The target is curlin from Shewanella, a protein of the family that builds bacterial curli fibres.

Target sequence: MQAKLKVSRFIRRQVSCLSLLMAVLCSGSSWATDLSELDELAGGDQASIMQLGDALQADISQSGGANRTLLTQTGMANSAQVRQQGVYNQAYLMQQGEAIEVSLLQVGANNSLIATQFGTDLSLDVEQRGNDNQAFIQQSGYDNEVSIYQNGSGHGVIVTQWGNAQRASITQGYRQ

Starting binder sequence: QFLFVFQQTDDPKENVKAFKELVKEQKKYIKEAKKKGEKPEIAEIFYEMSKKKLKKAEKALKEGKLEDIRDILLSQ

The two are predicted to dock like this:
């Protein structure tokens, strides 16, 4: 069963088991005061999205169990697409600026992306297939692009990209 | 212009050494930017985050907790 979430507004907390995510704009975080963050992870997939600004797009789709996405978008015209298929996949994403894009596909178990994008016209594309693949990305500046493909088990990559009009592509393992 | 790519190896000591080189290069970039009269606020934020990771990783090395290093560098 696959859970999908399309959110273009602020939400503070959501717990999804097996099939469903929802976006909630909550004043005062009333639902969060009733539950602990650890209790929220007990049953299934989790997506938490915080948006501040205009024309922000988030599309999160989770299937399997215990997948986690935390997304923060600040600014204008930022877009995030996250697909997690499997179990215990994690995505921690922060976009701050204008016209920033991230696309993430995680297929398998215990794959992890932590990414911070800070600037304008930034693009990040990450695909992780298999188990225990990890990526840590810091991207800032103008008109920069990073593409990461990890296929297999236990791959790790760290990318720091600051500047203008830079392109980086990293492949670990075999492309399918 | 700054681009650093580090691909993890199976040797935790080499991974920490490579990460230490990243932190050194970040510091160098920031110093050069300030010398040009720039205010590299974003780079300083990333540099401080990287320094904290390095400190944790070096502590784990000294304590023989080699299995923690991958997670410290890539997941924390």
């Amino acid at each position: 069963m696959q859970a999908k979430l399309k959110v273009s507004r602020f939400i503070r907390r959501q717990v999804s088991c097996l099939s469903l995510l929802m976006a909630v704009l909550c004043s005062g975080s009333s639902w969060a005061t009733d539950l602990s963050e650890l209790d929220e992870l007990a049953g299934g997939d989790q997506a938490s999205i915080m948006q501040l600004g205009d024309a922000l797009q988030a599309d999160i789709s989770q299937s399997g169990g215990a997948n986690r996405t935390l997304l923060t978008q600040t600014g204008m015209a930022n877009s995030a697409q996250v697909r997690q298929q499997g179990v215990y996949n994690q995505a921690y994403l922060m976009q701050q600026g204008e016209a920033i894009e991230v696309s993430l596909l995680q297929v398998g178990a215990n794959n992890s992306l932590i990414a911070t994008q800070f600037g304008t016209d930034l693009s990040l594309d990450v695909e992780q297939r298999g188990n225990d693949n990890q990526a840590f990305i810091q991207q800032s500046g103008y008109d920069n692009e990073v593409s990461i493909y990890q296929n297999g088990s236990g791959h790790g990559v760290i990318v720091t990209q600051w500047g203008n009009a830079q392109r980086a592509s990293i492949t670990q393992g075999y492309r399918q | 212009q700054f681009l650093f790519v580090f691909q993890q190896t199976d040797d935790p000591k080499e991974n920490v050494k490579a990460f230490k080189e990243l932190v050194k290069e970040q510091k160098k970039y920031i110093k050069e930017a300030k010398k040009k009269g720039e205010k590299p606020e974003i780079a300083e934020i990333f540099y401080e985050m990287s320094k904290k990771k390095l400190k944790k990783a070096e502590k784990a090395l000294k304590e023989g907790k080699l299995e923690d290093i991958r997670d410290i560098l890539l997941s924390q």

The site is a beta sheet and its exposed edge. The binder, a 76-residue miniprotein, pairs its single strand with that edge through backbone hydrogen bonds to target G156, I158, T160 and W162. Its three helices cover the sheet's face, around target F118, Q134, F136 and W162.

The structures and binding effects here are a prediction model's presumably reasonable guesses, not measurements. Each mutant is made from the template, the best binder so far, and compared with it.

## Mutant 1

Q: Would trading the template for a mutant with V to L at position 5 and I to M at position 42 improve binding?

A: No, a large setback is predicted. In the template, V5 rests against target V159 and I170, and I42 against target F118. The mutant cannot be placed reliably. Leucine favors strands less than valine does, which might disturb the pairing, but neither change is tested alone.

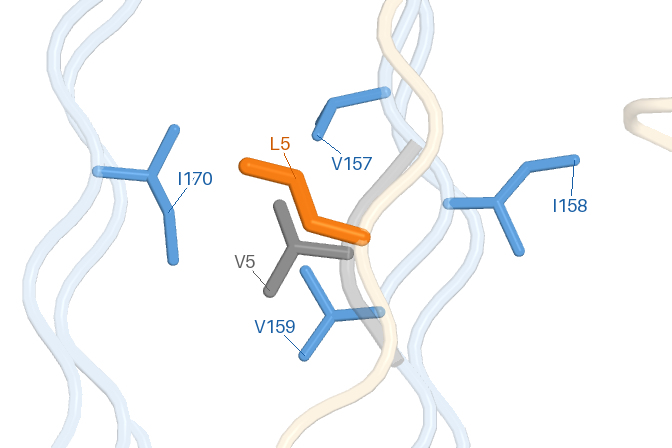
V to L at position 5 near target V159 and I170, with the old side chain gray, the new one orange and target residues blue. Dashes in these pictures mark polar contacts in a single prediction; some don't hold up in repeat predictions, and the text doesn't count them.

## Mutant 2

Q: Is F to H at position 2, with L to Y at position 73, neutral for binding?

A: No, it is predicted to be detrimental. Binder F2 lies against target T160 and W162, while L73 only grazes target F136 and I158. No dependable pose emerges for the mutant. Both replacements are more polar and may suit these largely nonpolar surroundings less well.

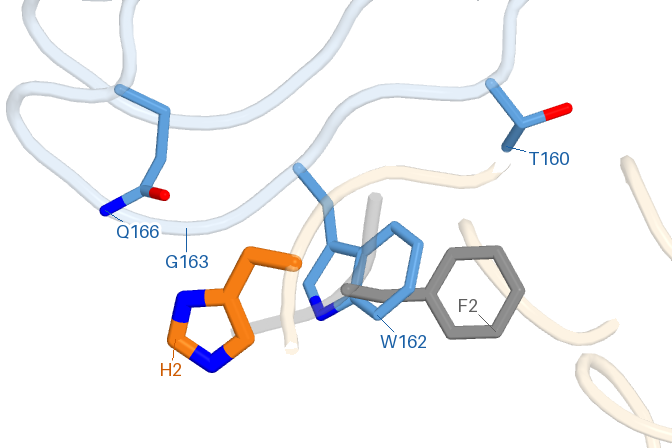
F to H at position 2, beside target T160 and W162.

## Mutant 3

Q: How does a mutant with Y to L at position 29 and A to G at position 43 bind, compared with the template?

A: It is predicted to bind far more weakly, and its placement is uncertain. Binder Y29 and A43 meet target W162 from separate helices. Losing a ring and a methyl group plausibly uncovers that tryptophan, and glycine may also loosen its helix.

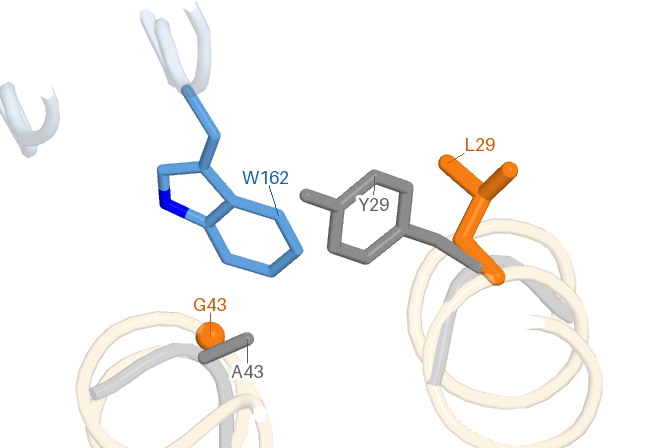
Y to L at position 29 and A to G at position 43 around target W162, overlaid on the template's pose.

## Mutant 4

Q: True or false: R to P at position 70 weakens binding?

A: True, predicted binding weakens, with no convincing pose. Binder R70 hydrogen bonds to target Q134 and to the backbone of target D132, G154 and H155. Proline cannot donate such bonds and tends to disrupt helices, either of which could explain the loss.

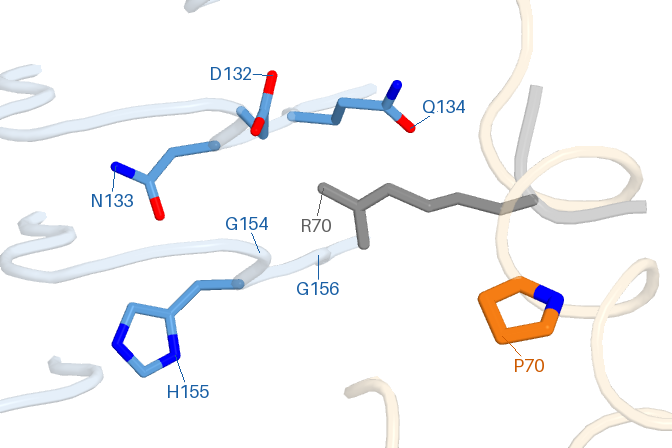
R to P at position 70, near target D132, Q134, G154 and H155.

## Mutant 5

Q: Are Q to E at position 26 and F to L at position 46 likely to make the binder stickier?

A: No, it is expected to be less sticky. Binder Q26 touches target W162, and F46 spans target T116, Q138 and W162. The new contacts are unresolved, but leucine may fill that space less fully, and a charge beside the tryptophan could be costly.

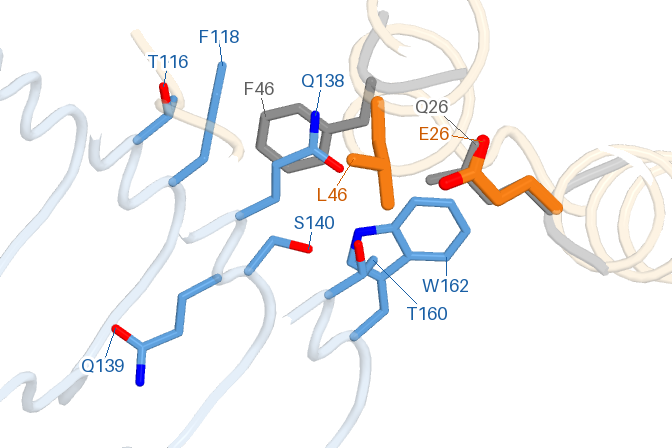
Q to E at position 26 and F to L at position 46, overlaid on the template's pose near target T116, Q138 and W162.

## Mutant 6

Q: Would adopting L to F at position 74 improve on the template?

A: Yes, an improvement is predicted. Binder F74 keeps leucine's contacts with target Q134, G156, V157 and I158 and also reaches target A135. The broad ring probably fills more of the room over the glycine, which has no side chain. Nearby, binder Q76 gains contact with target Y92, while binder S75 loses its hydrogen bond to target Q134. This mutant becomes the template.

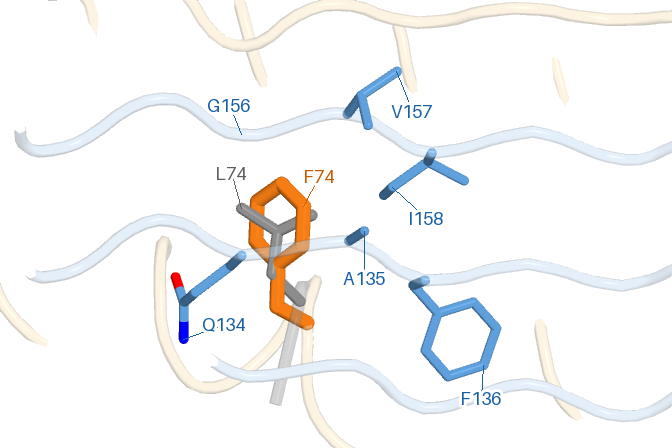
L to F at position 74, among target Q134, A135, G156 and I158.

## Mutant 7

Q: Do S to T at position 50 and S to N at position 75 leave binding unaffected?

A: No, the pair is computed to be very detrimental. Both serines hardly touch the target. Now T50 meets target F136 and N75 hydrogen bonds to target S112, while binder F19 and Q26 gain contacts with target F136 and Q138, respectively. These gains do not explain the decline.

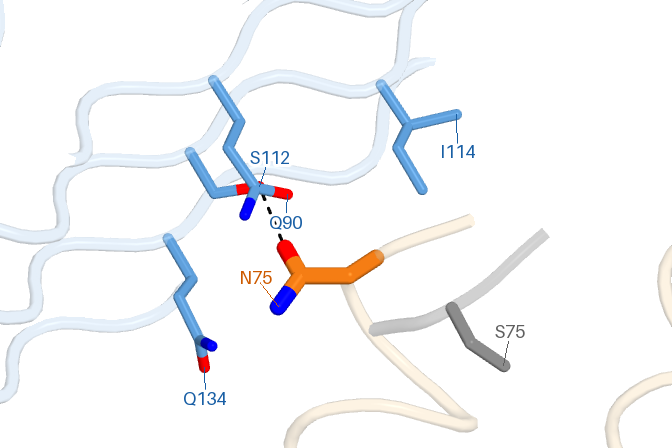
S to N at position 75, near target S112, I114 and Q134.

## Mutant 8

Q: How does binding compare with the template's after Q to N at position 1 and Q to F at position 26?

A: It is modelled as weaker. Binder N1 keeps the hydrogen bond to target N164's backbone, but position 26 moves its contact from target W162 to T160. Binder Y29 gains a hydrogen bond to target W162, while binder K53 and Q76 lose their contacts. The bulky ring may shift the helices, though the two changes cannot be separated.

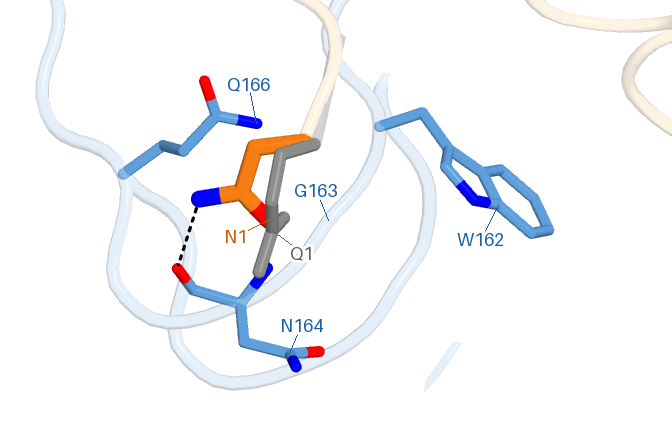
Q to N at position 1, beside target G163, N164 and Q166.

## Mutant 9

Q: True or false: S to T at position 50, on its own, makes a weaker binder?

A: True, according to the prediction. Where serine brushes target Q138, threonine again leans on target F136. Its branched side chain may sit less comfortably in a helix. The drop is smaller than in mutant 7, suggesting that N75 adds harm there.

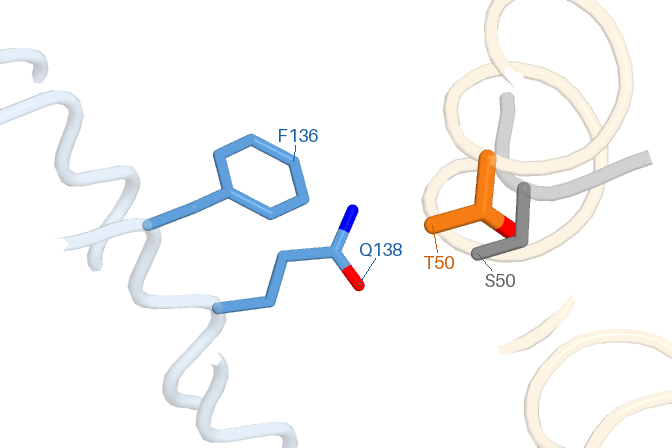
S to T at position 50, with target F136 and Q138.

## Mutant 10

Q: Is L to H at position 3 likely to make the binder stickier?

A: No, predicted binding is about unchanged, and the template keeps L3. Histidine touches target Q161 and A168 as leucine does, and gains elsewhere come with losses. This partly polar patch seems to accept either side chain.

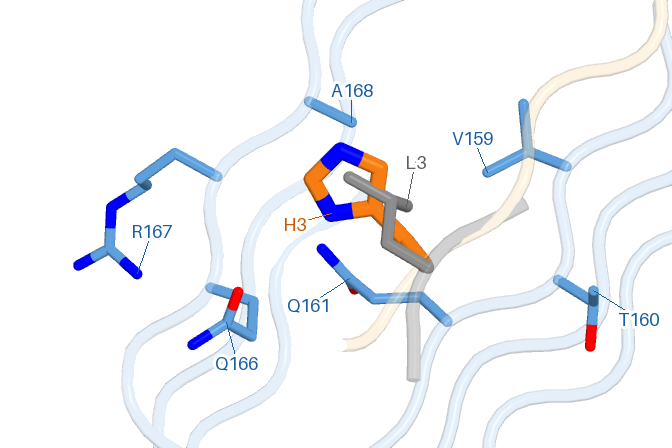
L to H at position 3, beside target Q161 and A168.

## Mutant 11

Q: Would we do better than the template with F to R at position 74?

A: No, the prediction is a major setback, with no trustworthy pose. Binder F74 covers a patch that includes target A135, G156 and I158. Since both leucine and phenylalanine fit there, the likely problem is burying a charge.

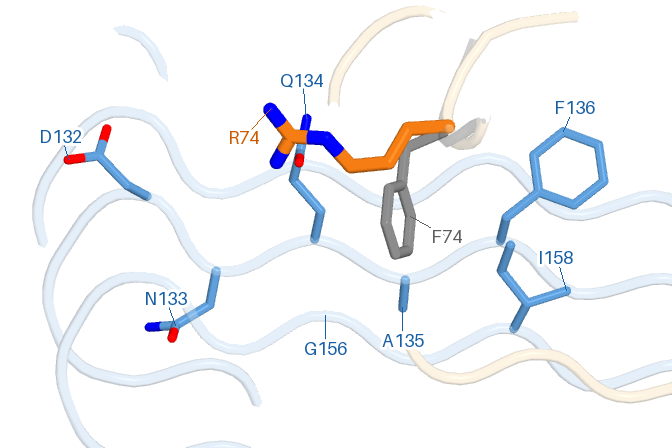
F to R at position 74, overlaid on the template's pose near target Q134, G156 and I158.

## Mutant 12

Q: Is Q to N at position 26, with F to V at position 46, a neutral change?

A: No, it is predicted to be highly detrimental, and the binding pose is unclear. Both original residues touch target W162, and both replacements are shorter. As in mutant 5, poorer coverage of that tryptophan is a reasonable suspicion.

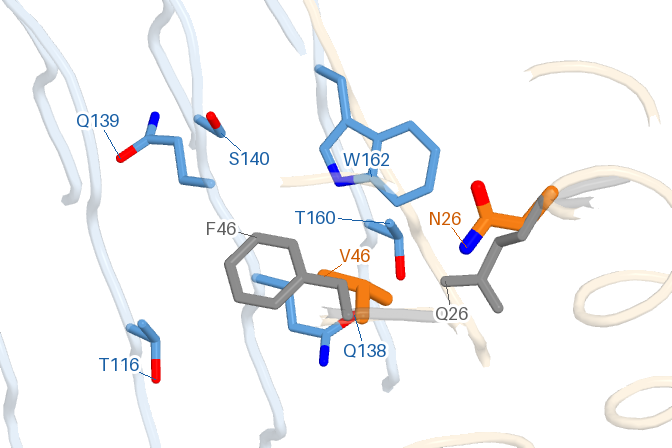
Q to N at position 26 and F to V at position 46, overlaid on the template's pose near target Q138 and W162.

## Mutant 13

Q: How does the mutant with Q to E at position 1 bind, relative to the template?

A: More weakly, the model predicts. Binder E1 still touches target G163 and bonds to target N164's backbone, and it adds a hydrogen bond to target Q166. The contacts offer no explanation, though drawing a charged group out of water may carry a cost.

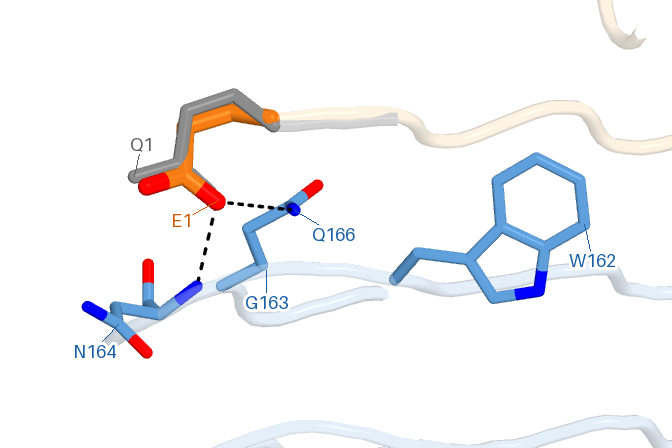
Q to E at position 1, near target G163, N164 and Q166.

## Mutant 14

Q: True or false: F to T at position 19 plus F to V at position 46 weakens binding?

A: True, it is computed to become much weaker. Binder F19 covers target I158, and F46 covers target T116, Q138 and W162. The mutant has no reliable placement. Replacing both rings with small, branched side chains probably leaves gaps and may destabilize the helices.

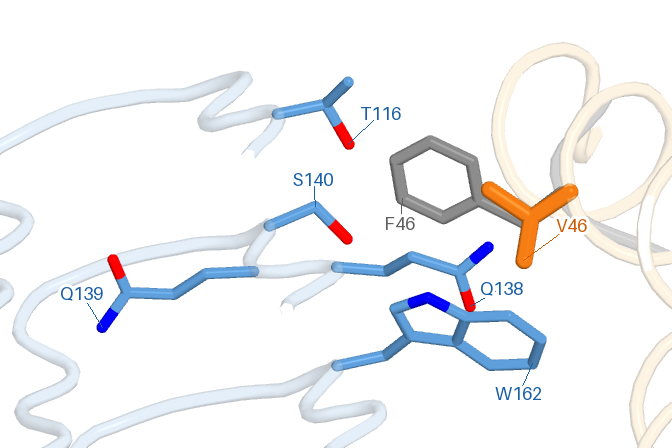
F to V at position 46, near target T116, Q138 and W162.

## Mutant 15

Q: Should Q to L at position 26 and R to F at position 70 make the binder stickier?

A: No, it is expected to be far less sticky, and where it sits is uncertain. Phenylalanine cannot reproduce binder R70's hydrogen bonds to the target loops. Replacing binder Q26 beside target W162 may contribute too.

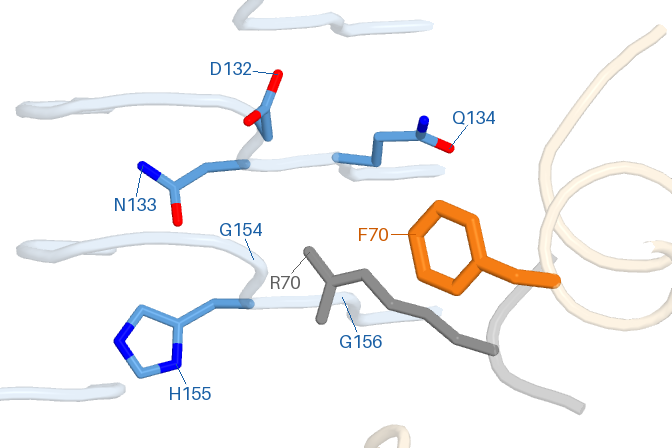
R to F at position 70, near target D132, Q134, G154 and H155.

## Mutant 16

Q: Would a mutant with I to E at position 42 and R to F at position 70 improve on the template?

A: No, it is a predicted setback. Binder E42 keeps the contact with target F118, which binder I45 and F46 now also touch. F70 still meets target Q134 but loses all of arginine's hydrogen bonds. That loss is a plausible cause, although E42 is not ruled out.

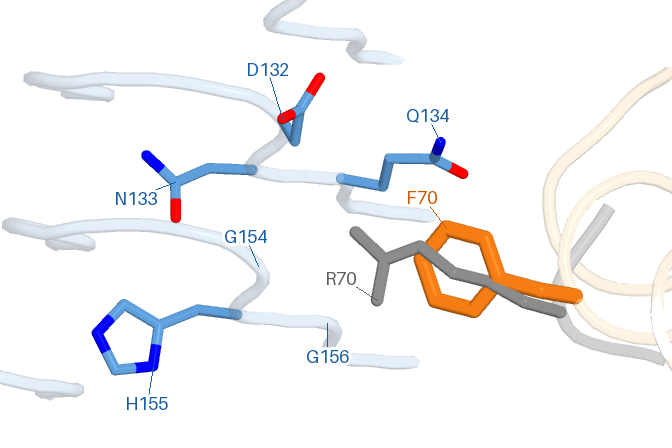
R to F at position 70, with target Q134 and neighboring D132, G154 and H155.

## Mutant 17

Q: Is I to S at position 42 neutral as far as binding goes?

A: Yes, it is predicted to be roughly neutral, and the template keeps I42. Serine still touches target F118 and adds a hydrogen bond to target S140, perhaps offsetting the smaller nonpolar surface.

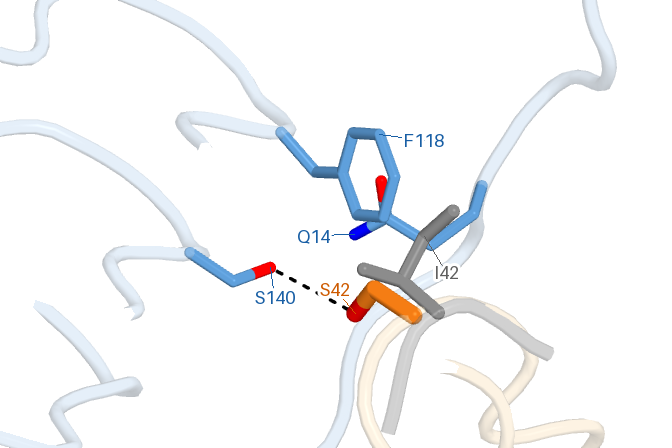
I to S at position 42 near target F118 and S140, with the template overlaid on the mutant's pose.

## Mutant 18

Q: How does a mutant with Q to M at position 8 and D to S at position 10 compare with the template?

A: It is predicted to bind far more tightly and becomes the template. Binder M8 keeps the backbone pairing with target G156 but loses glutamine's hydrogen bond to target G154. Position 10 has no steady target contact before or after. Binder F74 gains contact with target F136 as binder K53 loses it. These shifts hardly explain so large a gain. The loop may settle better, but neither change can be credited alone.

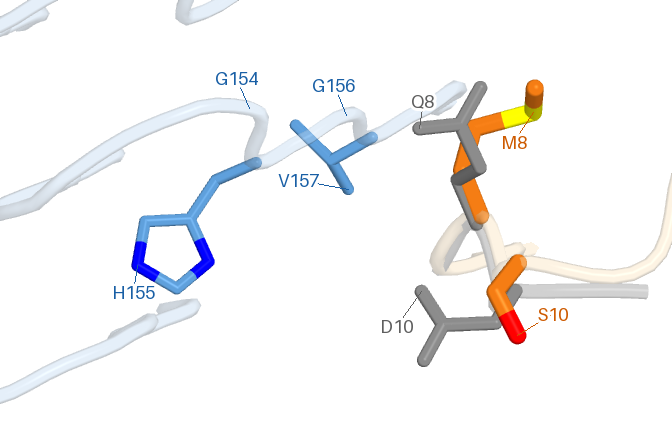
Q to M at position 8 and D to S at position 10, with target G154, H155, G156 and V157.

## What the predictions favor

The best design overall is mutant 18, predicted to bind far better than the start. It carries Q to M at position 8, D to S at position 10 and L to F at position 74.

Final sequence: QFLFVFQMTSDPKENVKAFKELVKEQKKYIKEAKKKGEKPEIAEIFYEMSKKKLKKAEKALKEGKLEDIRDILFSQ

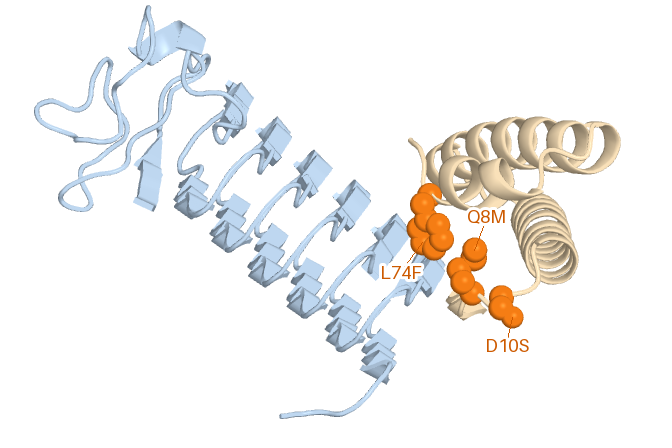
The final complex, with the target pale blue, the binder pale orange and side chains that differ from the start as orange spheres.

The predictions favor a binder that extends the target's sheet through the backbone of positions 2, 4, 6 and 8 and covers its face with helices. Single changes give the clearest guidance: phenylalanine at 74 over target G156 and I158, arginine at 70 to hydrogen bond with the target loops, serine over threonine at 50, and glutamine over glutamate at 1.

Paired changes support M8 with S10 in the binder's loop. Less directly, they favor keeping the binder's aromatic F2, Y29 and F46, along with Q26 and A43, around target W162, and its nonpolar V5 and F19 against the edge strand. Binder position 3 tolerates histidine, and 42 tolerates serine.

The predictions disfavor a charge at 74, the loss of hydrogen bond donors at 70, and smaller side chains around target W162. They also warn against trusting added contacts, since a mutant can touch the target in new places and still be predicted to bind more weakly.